Client: How does a binder grip a largely greasy, helical surface with charges such as Asp64 and Lys70 set among its hydrocarbons? That is the site on my target, a STAS/SEC14 domain-containing protein from Moritella.

The target sequence is MITIINLSEANLFINLSKTITHSDYENVLEPVINDILKQHSQINVCVIFADDFSGLEFHALIDDAMMGIKYWQYWHKIALVSEPKWLHSIATAIEAINPITVETFSTILQAELWFNEEEYF

The starting 93-residue minibinder is DEDDVEIDLDLEREDVGDDIIVNLELEVEDKKEKEREEFEVEVIFPKDVPKIIILMVIGLVAAYNRRKRKRLKKPEKKLKKAFEKAFKKFLKQ

A model of the two together, with the target as the first chain:
Amino acid sequence: MITIINLSEANLFINLSKTITHSDYENVLEPVINDILKQHSQINVCVIFADDFSGLEFHALIDDAMMGIKYWQYWHKIALVSEPKWLHSIATAIEAINPITVETFSTILQAELWFNEEEYF
Amino acid sequence: DEDDVEIDLDLEREDVGDDIIVNLELEVEDKKEKEREEFEVEVIFPKDVPKIIILMVIGLVAAYNRRKRKRLKKPEKKLKKAFEKAFKKFLKQ
């Protein structure tokens, strides 16, 4: 189940619990992304993995990949918030392969602070 | 109903020590332009990462590489089928 915890400007906070379904992507996630894109050109997503998170249905896996590609130009920062240690290893693996900005955090507040950082180069 | 674009996606798994190496190959052929583009990447995961999460990451890798694939805009249906085939194969390993 995907639930929207908070949305502030282009900063989307979602909770993943139990098994994620096609309906979660079609009826929850994609509509809110489309609403954000009405006023923003980039999206920051914080994904919180609940203790009872058990995975994704096969169709939801396909939805994840297809949405990643469909909205590829809008993804900016992806924060993963979880207690399971293996999720932090995944973020490191992603960053080592691609210039996708993905970070792991212990708390939602840390992710929010990271989304709001200013970078001048 | 498909455009003149063919899409082949393949995922191969190799277990090496405490790691899983996943090789992603994506091939796009434009039959009208008679052009062919290939992308290959290896992604290394610890063995304790669930297969479902590995596939979620592979989706992100493919999404990043789409910016280099002018031909992927039209064939959403073929791309979806390519992911379905590759992900089903991977989950059976």

Consultant: It has to match shapes without stranding polar groups away from water. Every structure and outcome here is a model's prediction, not an experimental finding. Each mutant changes the binder's best version so far, the reference, and is compared with it.

Client: After p.Ala63Leu and p.Glu76Thr, does binding go down?

Consultant: Yes, it is predicted to fall sharply, with no reliable pose. Ala63, in the binder's first helix, lies against target Gly68 and Ile69, where leucine may not fit. Glu76 only grazes target Met66.

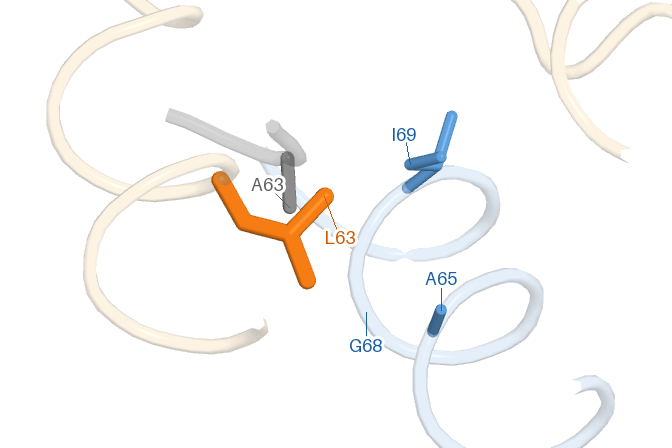
Position 63 with p.Ala63Leu near target Ala65, Gly68 and Ile69; old side chains are gray, new ones orange and target residues blue. Here and below, any dashes link polar atoms that lie close in one sampled model; the description keeps to bonds found in a majority of the models.

Client: Briefly, what is the consequence of p.Ala62Ser, p.Arg67Lys and p.Glu84Asp?

Consultant: Essentially none predicted. Serine, like alanine, skims target Ile69. Binder position 67 loses target Trp72, and the shorter Asp84 keeps target Phe58 but not Ile62, so those lost contacts look dispensable.

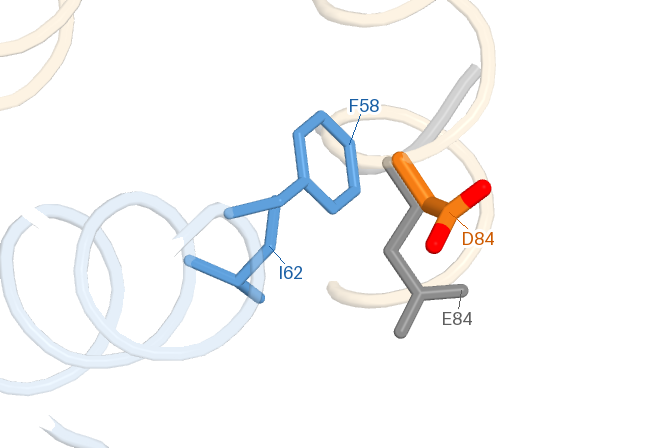
Shown is p.Glu84Asp with target Phe58 and Ile62.

Client: Should the mutant with p.Asp48Glu and p.Leu91Val bind worse than the reference?

Consultant: Yes, far worse in the model, which cannot place it confidently. The binder's loop residue Asp48 brushes target Trp86, while Leu91, in its second helix, rests on target Phe58. Valine may fall short of that ring, though either change could be responsible.

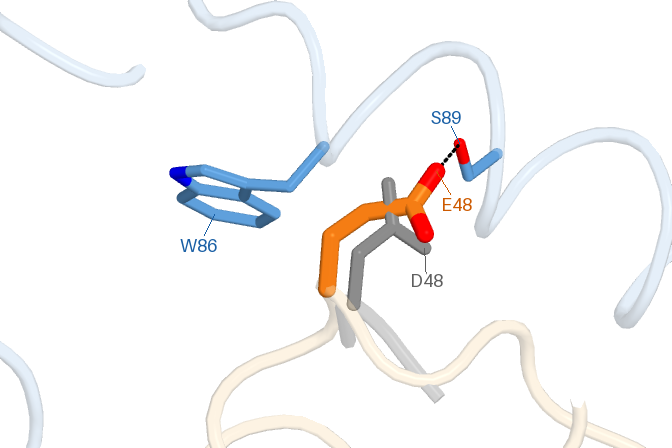
Shown is p.Asp48Glu with target Trp86 and Ser89.

Client: Is the binder improved by p.Phe87Tyr and p.Leu91Met?

Consultant: It appears not; predicted binding worsens greatly and the pose becomes uncertain. Binder Phe87 nestles among target Phe58, Leu61, Ile62 and Ala65, a nonpolar patch that may not accept a hydroxyl. Methionine could also fit target Phe58 less well than leucine.

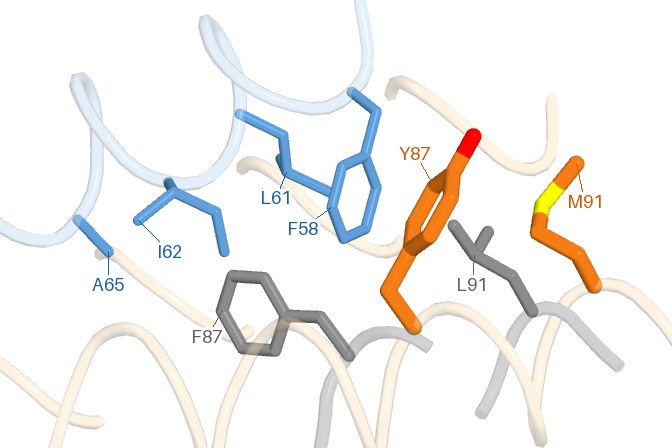
Shown are p.Phe87Tyr and p.Leu91Met with target Phe58, Leu61, Ile62 and Ala65.

Client: After p.Met56Ile and p.Arg66Lys, how well does it bind?

Consultant: Less well, the model suggests, with no dependable pose. Binder Met56 lightly touches target Phe49, Leu61 and Asp64, and Arg66 leans on target Ile69. Both changes are conservative, and the contacts leave the decline unexplained.

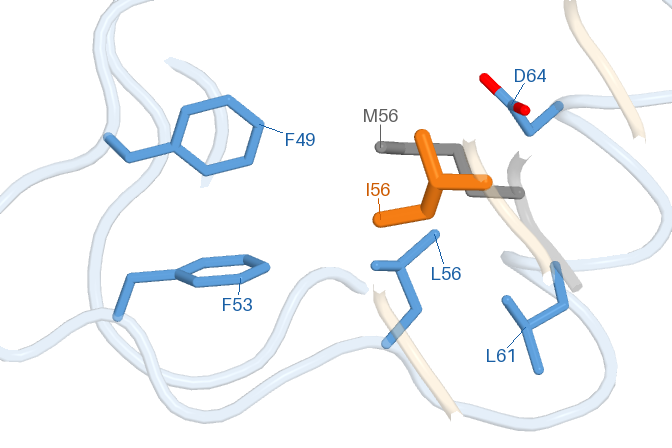
Shown is p.Met56Ile with target Phe49, Leu61 and Asp64.

Client: Tell me plainly whether p.Ile53Val, p.Met56His and p.Leu60Arg help or harm.

Consultant: They are predicted to harm badly, leaving no credible pose. Binder Ile53 sits against target Phe53, Trp86 and Ile90, and Leu60 grazes target Ile94. Trimming one hydrophobic side chain and making two others polar probably undermines this face of the first helix.

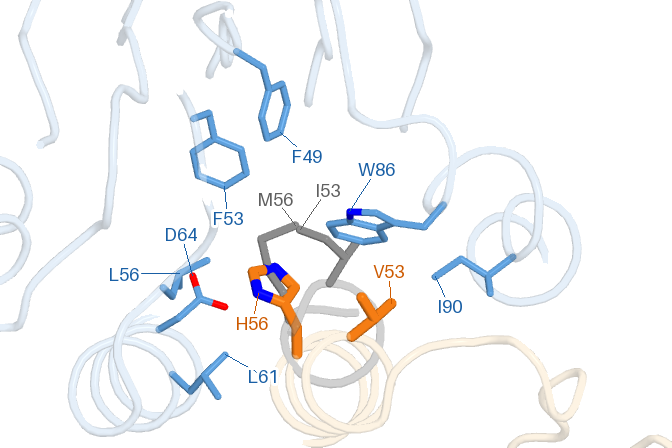
Shown are p.Met56His and p.Ile53Val with target Phe53, Leu61, Trp86 and Ile90.

Client: Does binding drop with p.Val43Phe, p.Ile53Val and p.Phe87Trp?

Consultant: Yes, steeply in the prediction, and again no pose is convincing. Val43, on a binder strand, contacts target Ile97. Larger rings there and at 87 may crowd the interface, while valine at 53 may leave a gap.

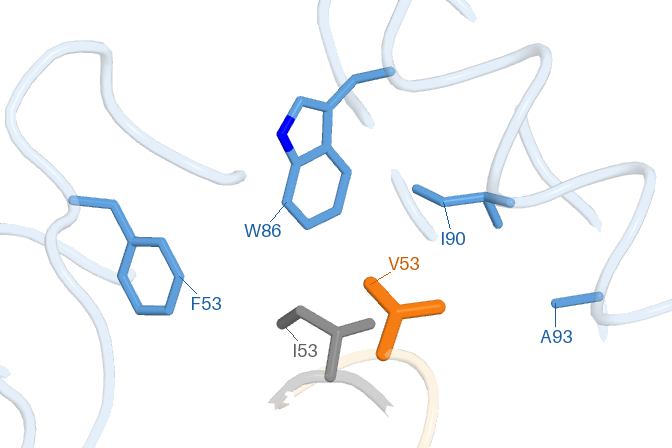
Shown is p.Ile53Val with target Phe53, Trp86 and Ile90.

Client: Sum up the effect of p.Ile21Val and p.Leu79Tyr.

Consultant: Predicted improvement, making this the reference. Binder position 21 stays off the interface. Tyr79 covers target Met66 and Ile69 as leucine does, perhaps more broadly. Binder Lys74 also gains target Trp72, and Glu76 gains target Lys70.

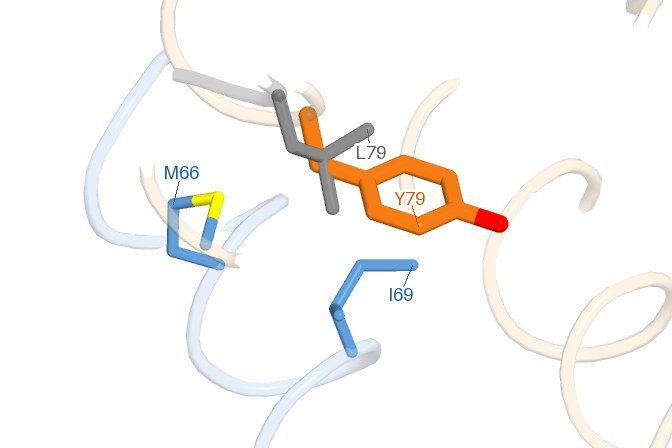
Shown is p.Leu79Tyr with target Met66 and Ile69.

Client: Should I expect worse binding from p.Ile52Asp, p.Leu60Met and p.Tyr64Lys?

Consultant: No, it should bind better, and all three carry forward. The pose shifts, and Asp52 replaces isoleucine's packing on target Gly55 and Leu56 with a hydrogen bond to the Leu56 backbone and contact with Leu61. Met60 settles on target Ile78, which leucine only brushes, and position 64 trades target Asn98 and Ile100 for Thr101. No change can be credited separately.

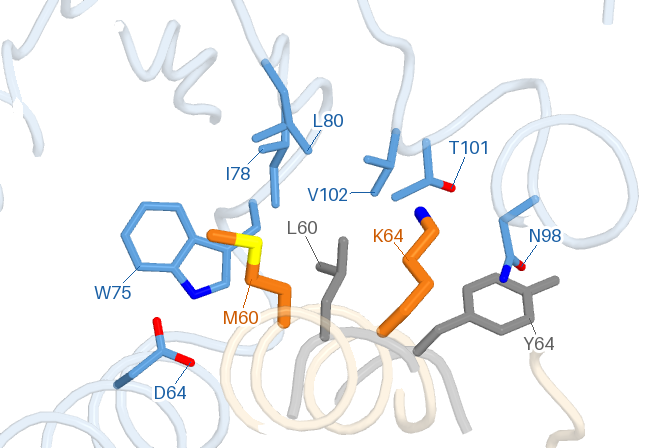
Shown are p.Tyr64Lys and p.Leu60Met with target Ile78, Asn98 and Thr101.

Client: Do p.Leu55Asn and p.Met60Gln improve it?

Consultant: Apparently not; modelled binding is much poorer. Asn55 still meets target Leu61, but Gln60 leaves target Ile78 to hydrogen-bond with target Asp64. The pose moves and binder Asp52 loses its backbone bond. The new polar contacts seemingly cannot repay those losses.

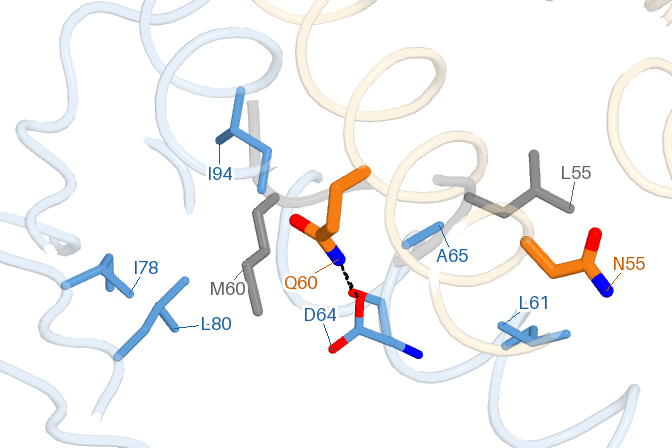
Shown are p.Met60Gln and p.Leu55Asn with target Leu61, Asp64 and Ile78.

Client: How does it bind after p.Lys74His and p.Lys88Arg?

Consultant: Probably about as well as before. Neither residue at binder loop position 74 holds a steady contact, and Arg88 lies on target Phe58 as lysine does, presumably through its similar hydrocarbon stem.

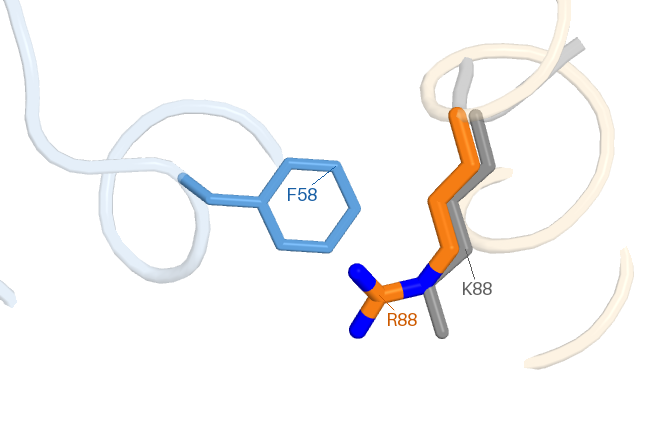
Shown is p.Lys88Arg with target Phe58.

Client: Do p.Glu42Lys and p.Val43Lys help or harm?

Consultant: Neither, really, in the prediction. Both strand positions give up light contact with target Ile97, and Lys43 hydrogen-bonds to the backbone of target Ala93 as the pose shifts. Gains and losses may cancel.

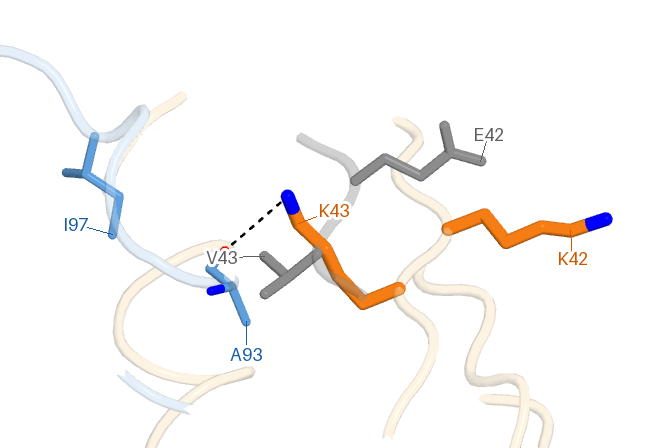
Shown are p.Val43Lys and p.Glu42Lys with target Ala93 and Ile97.

Client: With p.Glu76Met and p.Glu84Asp, does binding fall?

Consultant: No, it is expected to stay level, so the reference stands. Met76 extends from target Met66 to Ile69 and Lys70, while Asp84 again lets go of target Ile62. Extra contact does not guarantee a gain.

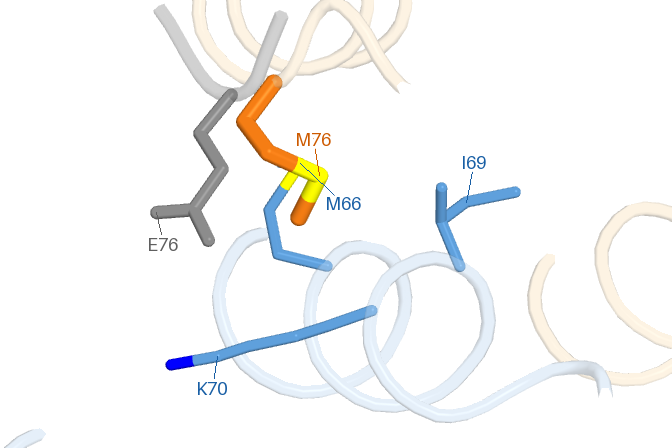
Shown is p.Glu76Met with target Met66, Ile69 and Lys70.

Client: What follows from p.Glu37Ile and p.Met56Val?

Consultant: Computed improvement, and a new reference. Binder strand position 37 has no steady contact either way. Val56 keeps target Leu56 and exchanges Phe49 for Asp64. In the shifted pose, binder Met60, Val61 and Ala63 gain target Ile97, Ala96 and Ile69, respectively. The smaller valine may let the helix seat better, though Ile37 could contribute indirectly.

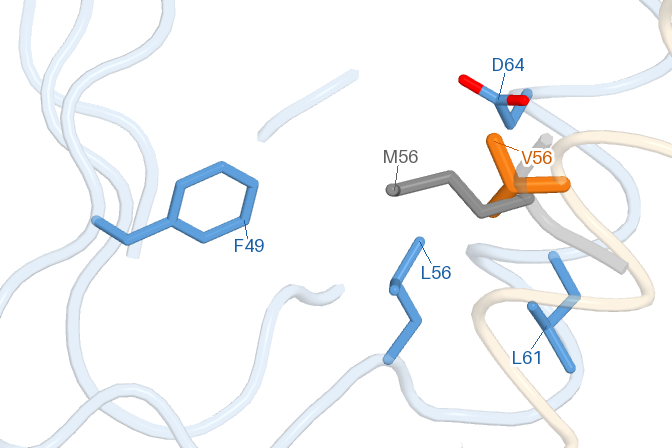
Shown is p.Met56Val with target Phe49, Leu56 and Asp64.

Client: Would p.Leu55Pro, p.Ala63Val and p.Phe83Tyr bind worse than the reference?

Consultant: Yes, far worse by prediction. Pro55 retains target Leu61, but proline tends to distort helices, and nearby Asp52 loses its backbone bond. Val63 loses target Gly68 and Ile69 and only skims Trp72, again suggesting little room. Tyr83 keeps target Ala65 and Ile69 but loses Met66.

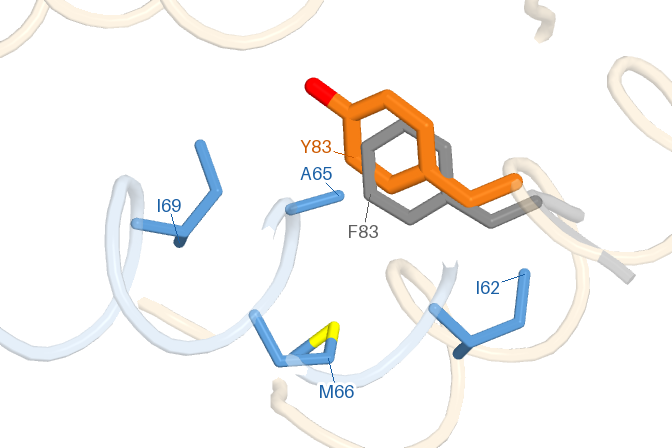
Shown is p.Phe83Tyr with target Ala65, Met66 and Ile69.

Client: Is it improved by p.Val57Glu and p.Lys68Leu?

Consultant: It appears not; predicted binding suffers greatly. Binder Val57 grazes target Ala93 and Ile97, whereas glutamate grazes Ile90, putting charge beside hydrocarbon. That may explain why binder Val43, Met60 and Val61 lose their hold on that target helix. Binder loop position 68 makes no lasting contact either way.

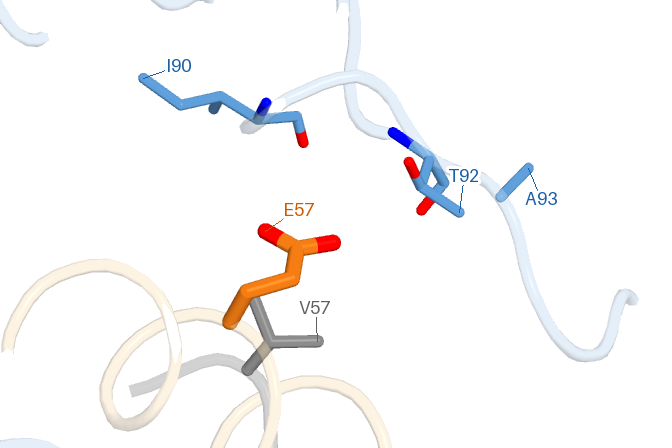
Shown is p.Val57Glu with target Ile90, Thr92 and Ala93.

Client: How well does it bind after p.Pro46Phe and p.Tyr79Leu?

Consultant: Probably less well. Binder Phe46 keeps proline's contact with target Ser89, and Leu79 keeps target Met66 and Ile69, but contacts with target Gly68, Lys70 and Ala96 disappear elsewhere. This fits a preference for tyrosine at 79, although losing proline could also matter.

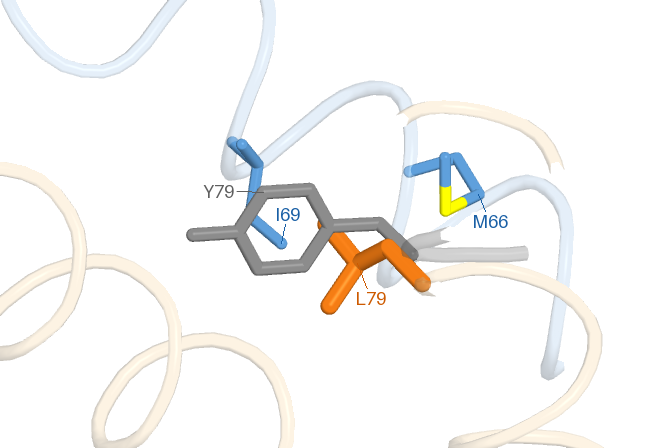
Shown is p.Tyr79Leu with target Met66 and Ile69.

Client: Plainly, do p.Pro46Ser and p.Val56Tyr help or harm?

Consultant: They harm, by prediction. Ser46 hardly reaches target Ser89. Tyr56 keeps target Leu56 and Asp64, but other contacts with target Trp86, Ala96 and Ile97 vanish. Its bulk may unseat the helix, or serine may loosen the turn beyond the strand.

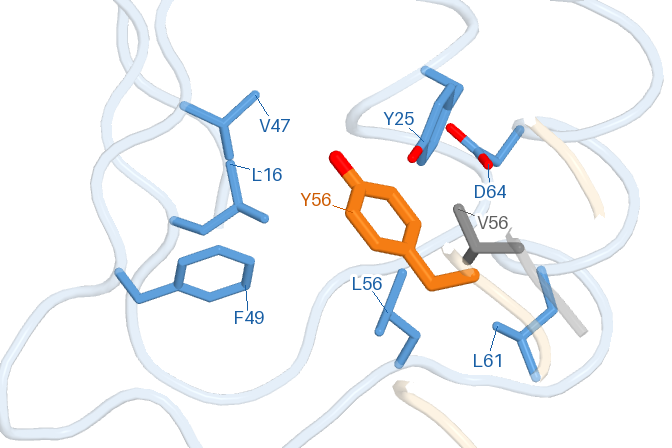
Shown is p.Val56Tyr with target Phe49, Leu56, Leu61 and Asp64.

Client: Which design is best overall?

Consultant: The one carrying p.Ile21Val, p.Glu37Ile, p.Ile52Asp, p.Met56Val, p.Leu60Met, p.Tyr64Lys and p.Leu79Tyr. It is predicted to bind far better than the start, with a confidently modelled interface.

Its sequence is DEDDVEIDLDLEREDVGDDIVVNLELEVEDKKEKERIEFEVEVIFPKDVPKDIILVVIGMVAAKNRRKRKRLKKPEKKYKKAFEKAFKKFLKQ

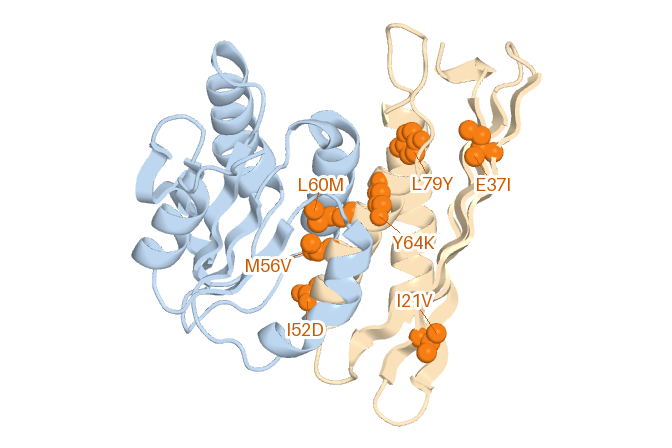
The whole final complex, with the target pale blue, the binder pale orange and side chains differing from the start as orange spheres.

Client: So what does this target want from a binder?

Consultant: The predictions favor two closely fitted, mostly hydrophobic helices, though changes always come in groups, so individual preferences are inferences. The binder's first helix suits Ile53 against target Phe53 and Trp86, Leu55 against Leu61, compact Val56 against Leu56, Met60 against Ile97 and small Ala63 against Gly68. Its second suits aromatic Tyr79 and Phe83 over target Met66 and Ile69, with Phe87 and Leu91 around target Phe58. Just before the first helix, rigid Pro46 rests on target Ser89.

Polar side chains are favored where they can bond to the target's backbone: binder Asp52 to Leu56, and Lys64 to Ala96 and Asn98. Binder positions 42, 74, 76, 84 and 88 look comparatively tolerant. The predictions advise against extra bulk at 63 or 87, rings at 56, shortening 53, proline at 55, and polar or charged side chains at 55, 57 or 60.